User: The target is a carrier domain-containing protein from Actinomycetes, possibly just one domain of it.

Target sequence: MSATTPAPVASSAPWDPRFEQVLRGALRLLSPGDVLAPDTCLSAAGMDSMSTIDTLMQLEDIYEVTFPDDRLTGETFATPGALWAVLGELRAAG

Starting antibody Fv: VH: EVQLVESGGGLVQPGGSLRLSCAASGFTSGDYVLHWVRQAPGKGLEWVASINPRLGSTSYADSVKGRFTISADTSKNTAYLQMNSLRAEDTAVYYCARDHPFFIPDKGFDYWGQGTLVTVSS VL: DIQMTQSPSSLSASVGDRVTITCRASQSIRIILAWYQQKPGKAPKLLIYSASSLQSGVPSRFSGSRSGTDFTLTISSLQPEDFATYYCQQFYSSPWTFGQGTKVEIK

Predicted starting complex, target first:
Amino acid sequence: MSATTPAPVASSAPWDPRFEQVLRGALRLLSPGDVLAPDTCLSAAGMDSMSTIDTLMQLEDIYEVTFPDDRLTGETFATPGALWAVLGELRAAG
Amino acid sequence: EVQLVESGGGLVQPGGSLRLSCAASGFTSGDYVLHWVRQAPGKGLEWVASINPRLGSTSYADSVKGRFTISADTSKNTAYLQMNSLRAEDTAVYYCARDHPFFIPDKGFDYWGQGTLVTVSS
Amino acid sequence: DIQMTQSPSSLSASVGDRVTITCRASQSIRIILAWYQQKPGKAPKLLIYSASSLQSGVPSRFSGSRSGTDFTLTISSLQPEDFATYYCQQFYSSPWTFGQGTKVEIK
Repeated sequence: MSATTPAPVASSAPWDPRFEQVLRGALRLLSPGDVLAPDTCLSAAGMDSMSTIDTLMQLEDIYEVTFPDDRLTGETFATPGALWAVLGELRAAG
Repeated sequence: EVQLVESGGGLVQPGGSLRLSCAASGFTSGDYVLHWVRQAPGKGLEWVASINPRLGSTSYADSVKGRFTISADTSKNTAYLQMNSLRAEDTAVYYCARDHPFFIPDKGFDYWGQGTLVTVSS
Repeated sequence: DIQMTQSPSSLSASVGDRVTITCRASQSIRIILAWYQQKPGKAPKLLIYSASSLQSGVPSRFSGSRSGTDFTLTISSLQPEDFATYYCQQFYSSPWTFGQGTKVEIK
């Protein structure tokens, strides 16, 4: 029995692979080998005002939700954790 | 204190060139998208170009594509607008502006410089 | 391109008046609209972002609202310093288009 813990952390991500794929498409400063963590600063990783709406529209299409106006905020789009949490709320409501 | 200071405006003949500068202070320009917006005398506001200095990504209005180039030097905290093949209709005050530093889908342009006048005339 | 149709082009008002300026987008822009104030010889100043959010330092007499693709800037009680030209701008889809402006003048 191996003493080392298996390292396939992709299956342990707090979100499904489609969410991560969408974010990585907008995070041009994040290398393929870098971990996308719940507290990763999205703006520091390359998301900006010119790419935000495209990301929003992709997530709305994939998860069949509509972000209400009061959730289109900097807090919602600050980190993957914040964004996934709001997305989870919207999926549960709908 | 956040400031944006434009320079490099002046009088130029049609077909000429000018380079505008937007010197930023009080914030790191690489953390923002920077914009050029122009206003012809007595007219409204027209967006011209945008740059994300960290990514190098740019966007241009159709009226200036192929003639104007936006660029940035993050080590000098400065953005530039190289204007070539200038026309009379490019006569305007040119403003530099930024949008918000954090990931916010709609924050608007929260700080503007005072502008620099470009006059294209024979 | 998304067209922003602003009305009226100008209006005359007295100090204390309620002033309403409208801006219509040619297609949906969600809430991704800002309002700016510009005084003669000065740069624009951000008043409202995200259709209804008040920028820091802007007096509470300014407010913004949305109904579909129609956006409204309201000044509840016009002050002497509010005589200016007002612009809307969408930041939903490039090019980031402005309305043509509304000049608010002393009656």

Where is the site?

Expert: It spans helical residues, including S49, M50, I53, M57, E60 and D69, and loop residues such as L29, G46, D48 and L72. Numbering is sequential along each chain, not by an antibody scheme, and residues not marked heavy or light are the target's. All structures and binding effects here are computed, not measured.

User: With the starting design as the baseline, what does heavy P101A do in CDR-H3?

Expert: Predicted binding is about unchanged, so the baseline stays. The proline has no steady contact, and alanine only grazes M47, D48 and S49. Heavy F103 also comes to rest against G74, without evident benefit.

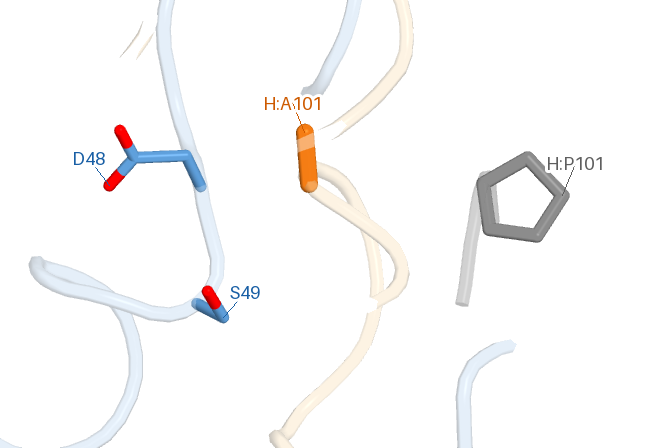
Heavy P101A near D48 and S49, with the old binder laid onto the new pose, the old side chain gray, the new one orange and target residues blue. Only one of the repeated predictions is pictured each time, with dashes for its possible hydrogen bonds; the text counts only contacts that most of the models share.

User: What about heavy N52M in CDR-H2?

Expert: It is a large predicted loss, and is dropped. The asparagine hydrogen-bonds to D48, while the variant cannot be placed reliably on the target. Methionine's side chain has no donor for that carboxylate, which may be the cause.

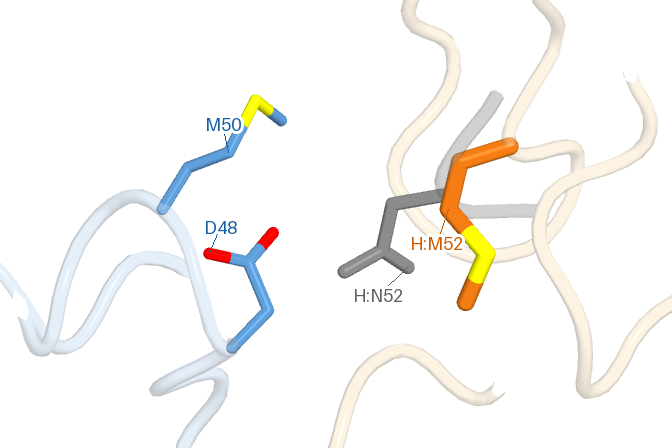
Heavy N52M with target D48 and M50.

User: How does heavy V33F fare in CDR-H1?

Expert: It is predicted to improve binding greatly, and joins the baseline. Valine only brushes S49 and M50, whereas phenylalanine lies against D48 and M50. The ring probably fills space that valine cannot reach, and methionine is a good partner for an aromatic face.

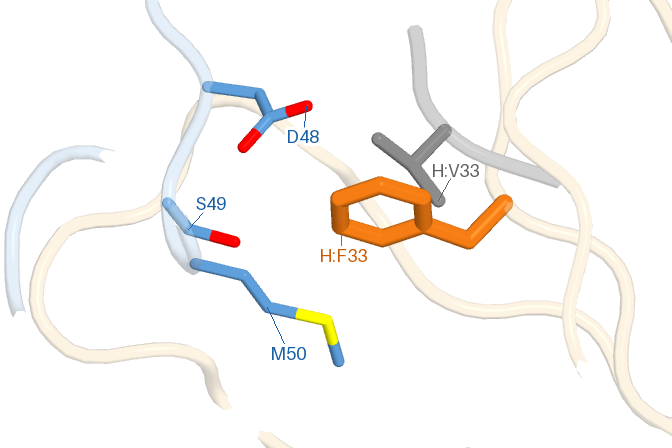
Heavy V33F with target D48, S49 and M50.

User: And light S94T in CDR-L3?

Expert: The prediction hardly moves, and serine stays. It makes no consistent contact, and threonine just skims M50, apparently too lightly to matter.

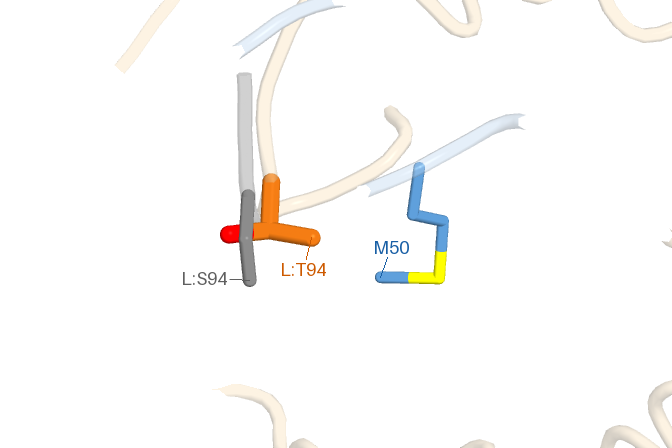
Light S94T with target M50.

User: What happens with heavy D106N in CDR-H3?

Expert: This replacement is predicted to impair binding and is not kept. Both side chains sit against S49 and hydrogen-bond to it, so the contacts do not explain the difference. A charged carboxylate may accept that bond more strongly than a neutral amide.

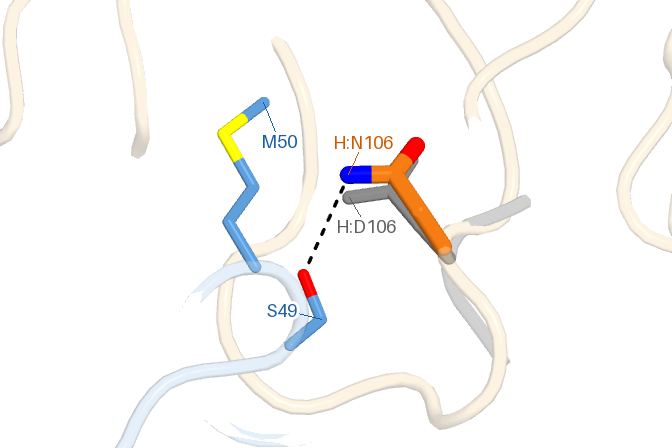
Heavy D106N with target S49 and M50.

User: What of heavy H100D, in the same loop?

Expert: It brings a predicted gain and is carried forward. Histidine and aspartate are both only marginally in touch with S49, and heavy I104 loses its contact with F77. None of this accounts for the gain, though an indirect effect on the loop's shape is possible.

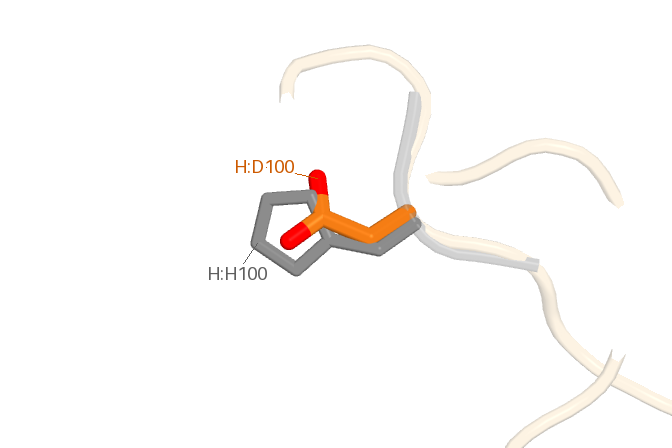
Heavy H100D, with no target residue close enough to be drawn.

User: How does the trial of heavy P105Y, also in CDR-H3, turn out?

Expert: The predicted loss is large, so proline remains. Both residues rest on L72, but with tyrosine, heavy I104 and heavy D106 lose their packing against S49. New contacts from heavy L55 to G46, heavy I104 to F77 and light R30 to the F67 backbone do not compensate. Proline's rigid ring may hold the loop in a shape that fits S49.

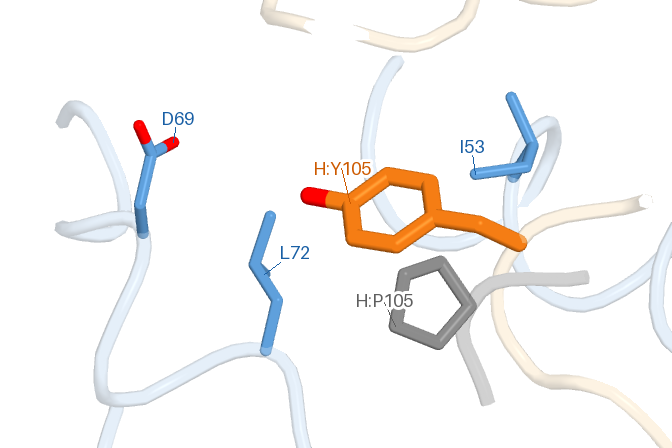
Heavy P105Y with target I53, D69 and L72.

User: What does light Y92E do in CDR-L3?

Expert: It is predicted to impair binding severely, and is discarded. Tyrosine covers the hydrophobic I53 and M57. The variant's position is too uncertain to describe, but trading an aromatic ring for a charge probably suits that patch poorly.

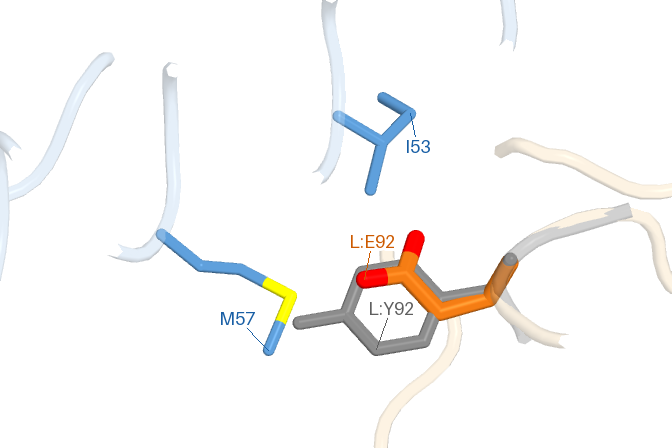
Light Y92E with target I53 and M57, the variant laid onto the earlier design's pose.

User: What does heavy P101A do on the current baseline?

Expert: Again the predicted effect is neutral, and proline stays. Here its backbone hydrogen-bonds to the backbone of S49. Alanine keeps that bond and adds another from its backbone to S49, while heavy L55 meets G46 and heavy F102 meets D48. The shared bond runs through the main chain, which may be why either residue serves.

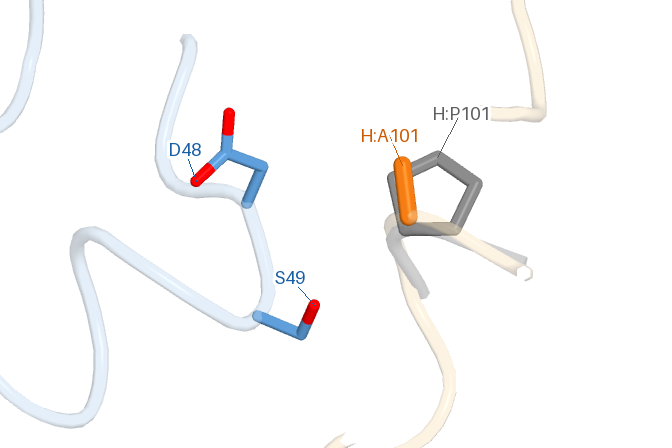
Heavy P101A with target D48 and S49.

User: And light I31F in CDR-L1?

Expert: The result is a predicted gain, and it enters the baseline. Isoleucine at this point touches D69, while phenylalanine spans D69 and L72. Light R30 also gains a salt bridge to D69 and a hydrogen bond to the F67 backbone, and heavy L55 settles against G46. The benefit may come from both the wider nonpolar contact and the repositioned arginine.

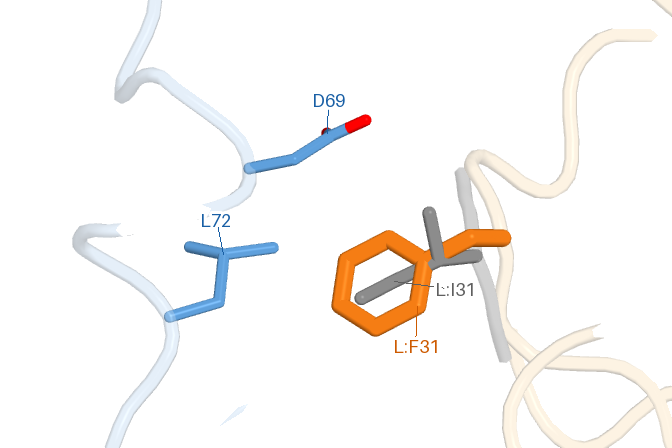
Light I31F with target D69 and L72.

User: What about heavy L55Q in CDR-H2?

Expert: Binding is predicted to weaken, so leucine is retained. It nestles against L29 and G46. Glutamine still touches L29 but swaps the G46 packing for a hydrogen bond to that residue's backbone. A polar amide pays a price for shedding water, which this bond may not repay.

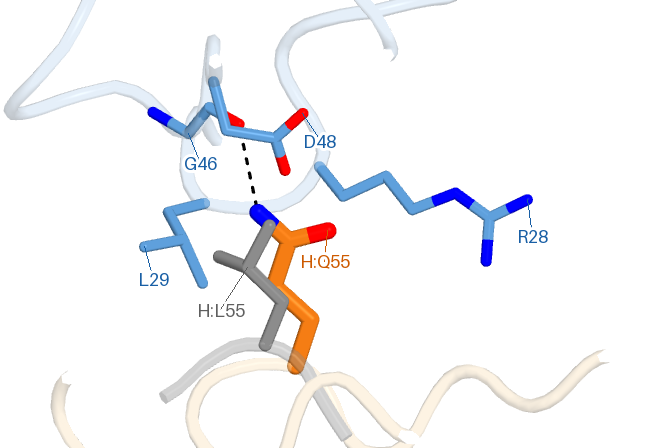
Heavy L55Q with target R28, L29, G46 and D48.

User: How does heavy S57R fare in that loop?

Expert: It makes little predicted difference and is not adopted. Serine is at the fringe of R28. Arginine forms a salt bridge with D48 but also presses against the positively charged R28, so attraction and repulsion may cancel.

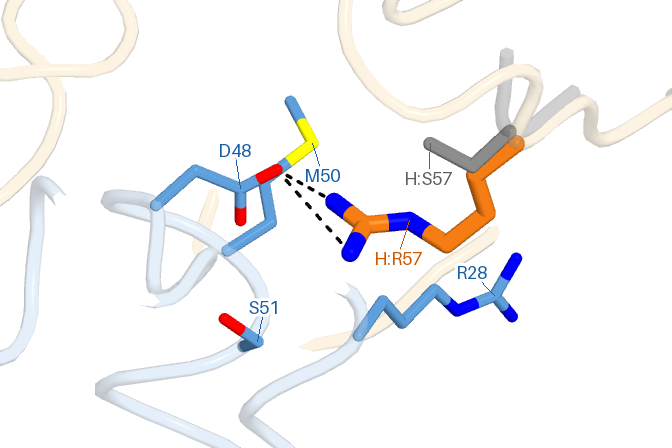
Heavy S57R with target R28, D48, M50 and S51.

User: And heavy F102L, back in CDR-H3?

Expert: Predicted binding holds roughly level, leaving the baseline as it is. Phenylalanine leans on S43, whereas leucine only brushes S43 and M47, and heavy P101 gains a hydrogen bond from its backbone to S49. Either the ring contributes little or the new bond offsets its removal.

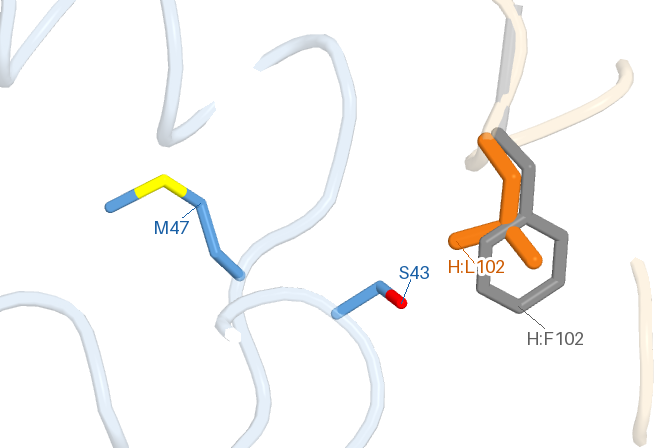
Heavy F102L with target S43 and M47.

User: What happens with heavy D106L?

Expert: It gives a predicted loss, and aspartate stays. Leucine contacts S49 and M50 but gives up the hydrogen bond to S49. Light I32 also slips off I53, although the heavy P101 backbone gains a bond to S49. Asparagine and leucine both remove the negative charge, which suggests that the carboxylate itself matters.

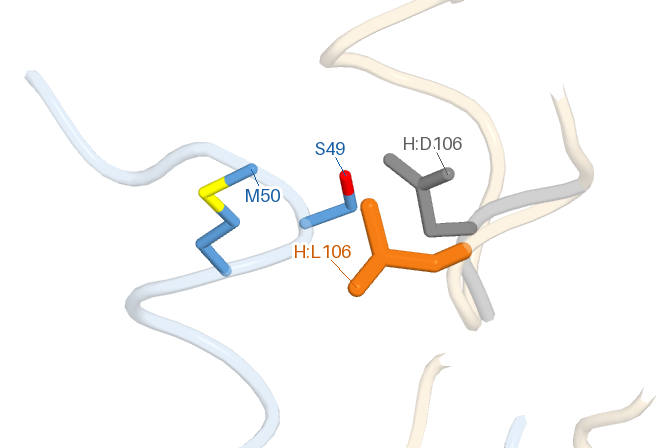
Heavy D106L with target S49 and M50.

User: What does the trial of light F31E show?

Expert: It shows a large predicted loss and is set aside. Phenylalanine's contacts with D69 and L72 give way to a complex with no dependable arrangement. Glutamate would probably repel D69 and offer little nonpolar surface to L72.

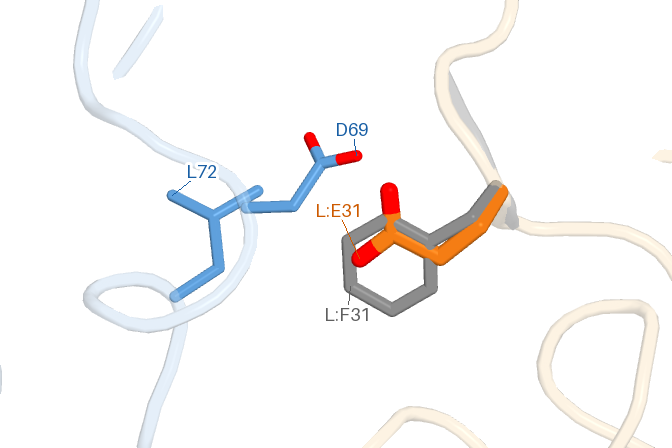
Light F31E with target D69 and L72, the variant laid onto the earlier design's pose.

User: What about heavy L55Y?

Expert: It is predicted to impair binding, so the baseline stands. Tyrosine keeps leucine's contacts with L29 and G46, reaches R28 and hydrogen-bonds to the G46 backbone, while heavy R54 gains a bond to the A44 backbone. These additions leave the loss unexplained. Taken with glutamine, the result suggests that a compact, wholly nonpolar side chain fits best.

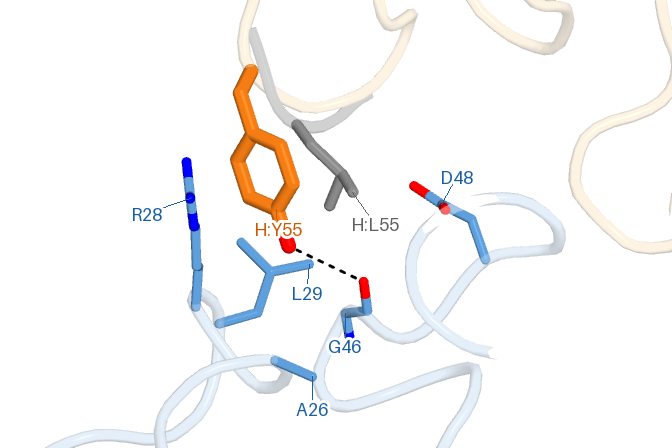
Heavy L55Y with target A26, R28, L29, G46 and D48.

User: And light Y92D?

Expert: A large loss is predicted, and tyrosine is kept. In place of its fit over I53 and M57, the variant has no trustworthy placement. Both acidic replacements behave alike, consistent with this patch needing nonpolar cover.

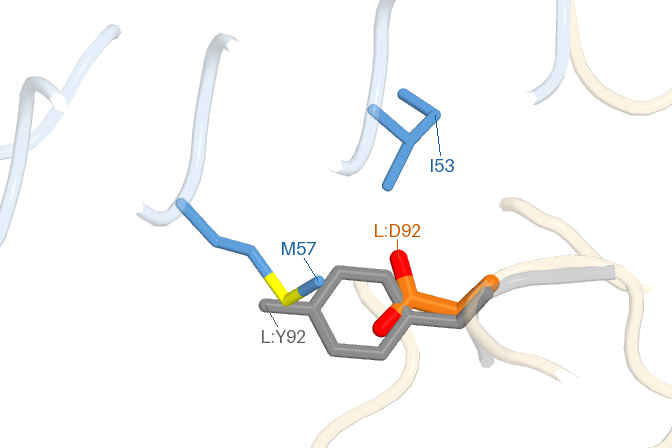
Light Y92D with target I53 and M57, the variant laid onto the earlier design's pose.

User: How does heavy I104K fare in CDR-H3?

Expert: This replacement is a predicted loss and is not carried forward. Isoleucine fits against S49, T52, T73 and G74. Lysine keeps T52 and hydrogen-bonds to S43 and the F77 backbone, but lets go of the rest. A flexible, charged chain probably fills this spot less well than a branched hydrophobic one.

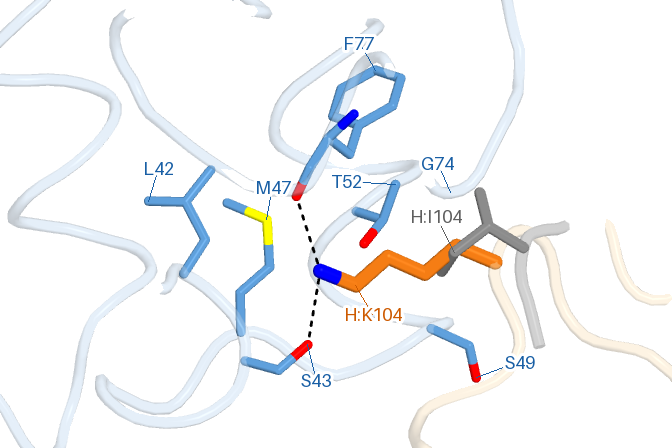
Heavy I104K with target L42, S43, M47, S49, T52, G74 and F77.

User: Which design is best overall?

Expert: It is the one carrying heavy V33F, heavy H100D and light I31F. It shows a large predicted gain over the start, and its interface is modelled with confidence.

Final sequence: VH: EVQLVESGGGLVQPGGSLRLSCAASGFTSGDYFLHWVRQAPGKGLEWVASINPRLGSTSYADSVKGRFTISADTSKNTAYLQMNSLRAEDTAVYYCARDDPFFIPDKGFDYWGQGTLVTVSS VL: DIQMTQSPSSLSASVGDRVTITCRASQSIRFILAWYQQKPGKAPKLLIYSASSLQSGVPSRFSGSRSGTDFTLTISSLQPEDFATYYCQQFYSSPWTFGQGTKVEIK

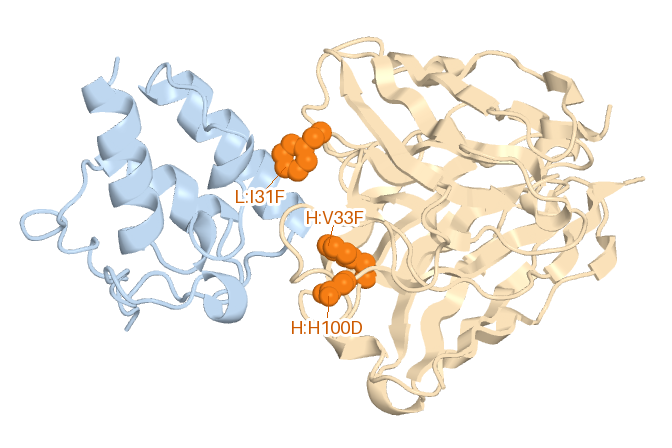
The whole final complex, with the target pale blue, the binder pale orange and side chains that differ from the start as orange spheres.

User: What does this target want from a binder?

Expert: The predictions favor aromatic rings over its exposed nonpolar side chains: heavy F33 at M50, light F31 at L72, and light Y92 across I53 and M57. They favor aliphatic residues at heavy L55, beside L29 and G46, and at heavy I104, among S49, T52, T73 and G74.

The preferred polar partners are heavy N52 as a donor to D48 and the heavy D106 carboxylate at S49. In CDR-H3, the predictions also favor heavy P105 and heavy D100, perhaps for loop shape. Light R30 pairs with E60 and D69, light R66 with D69, light I32 with I53 and light W96 with M50, though no trial tests these positions. The replacements tried at heavy 57, 101 and 102 and light 94 matter little.

The predictions argue against acidic residues at light 31 or 92, methionine at heavy 52, tyrosine at heavy 105 and removing the charge at heavy 106. They also disfavor replacing the well-fitting hydrophobic residues at heavy 55 and 104 with more polar ones, even when those add hydrogen bonds.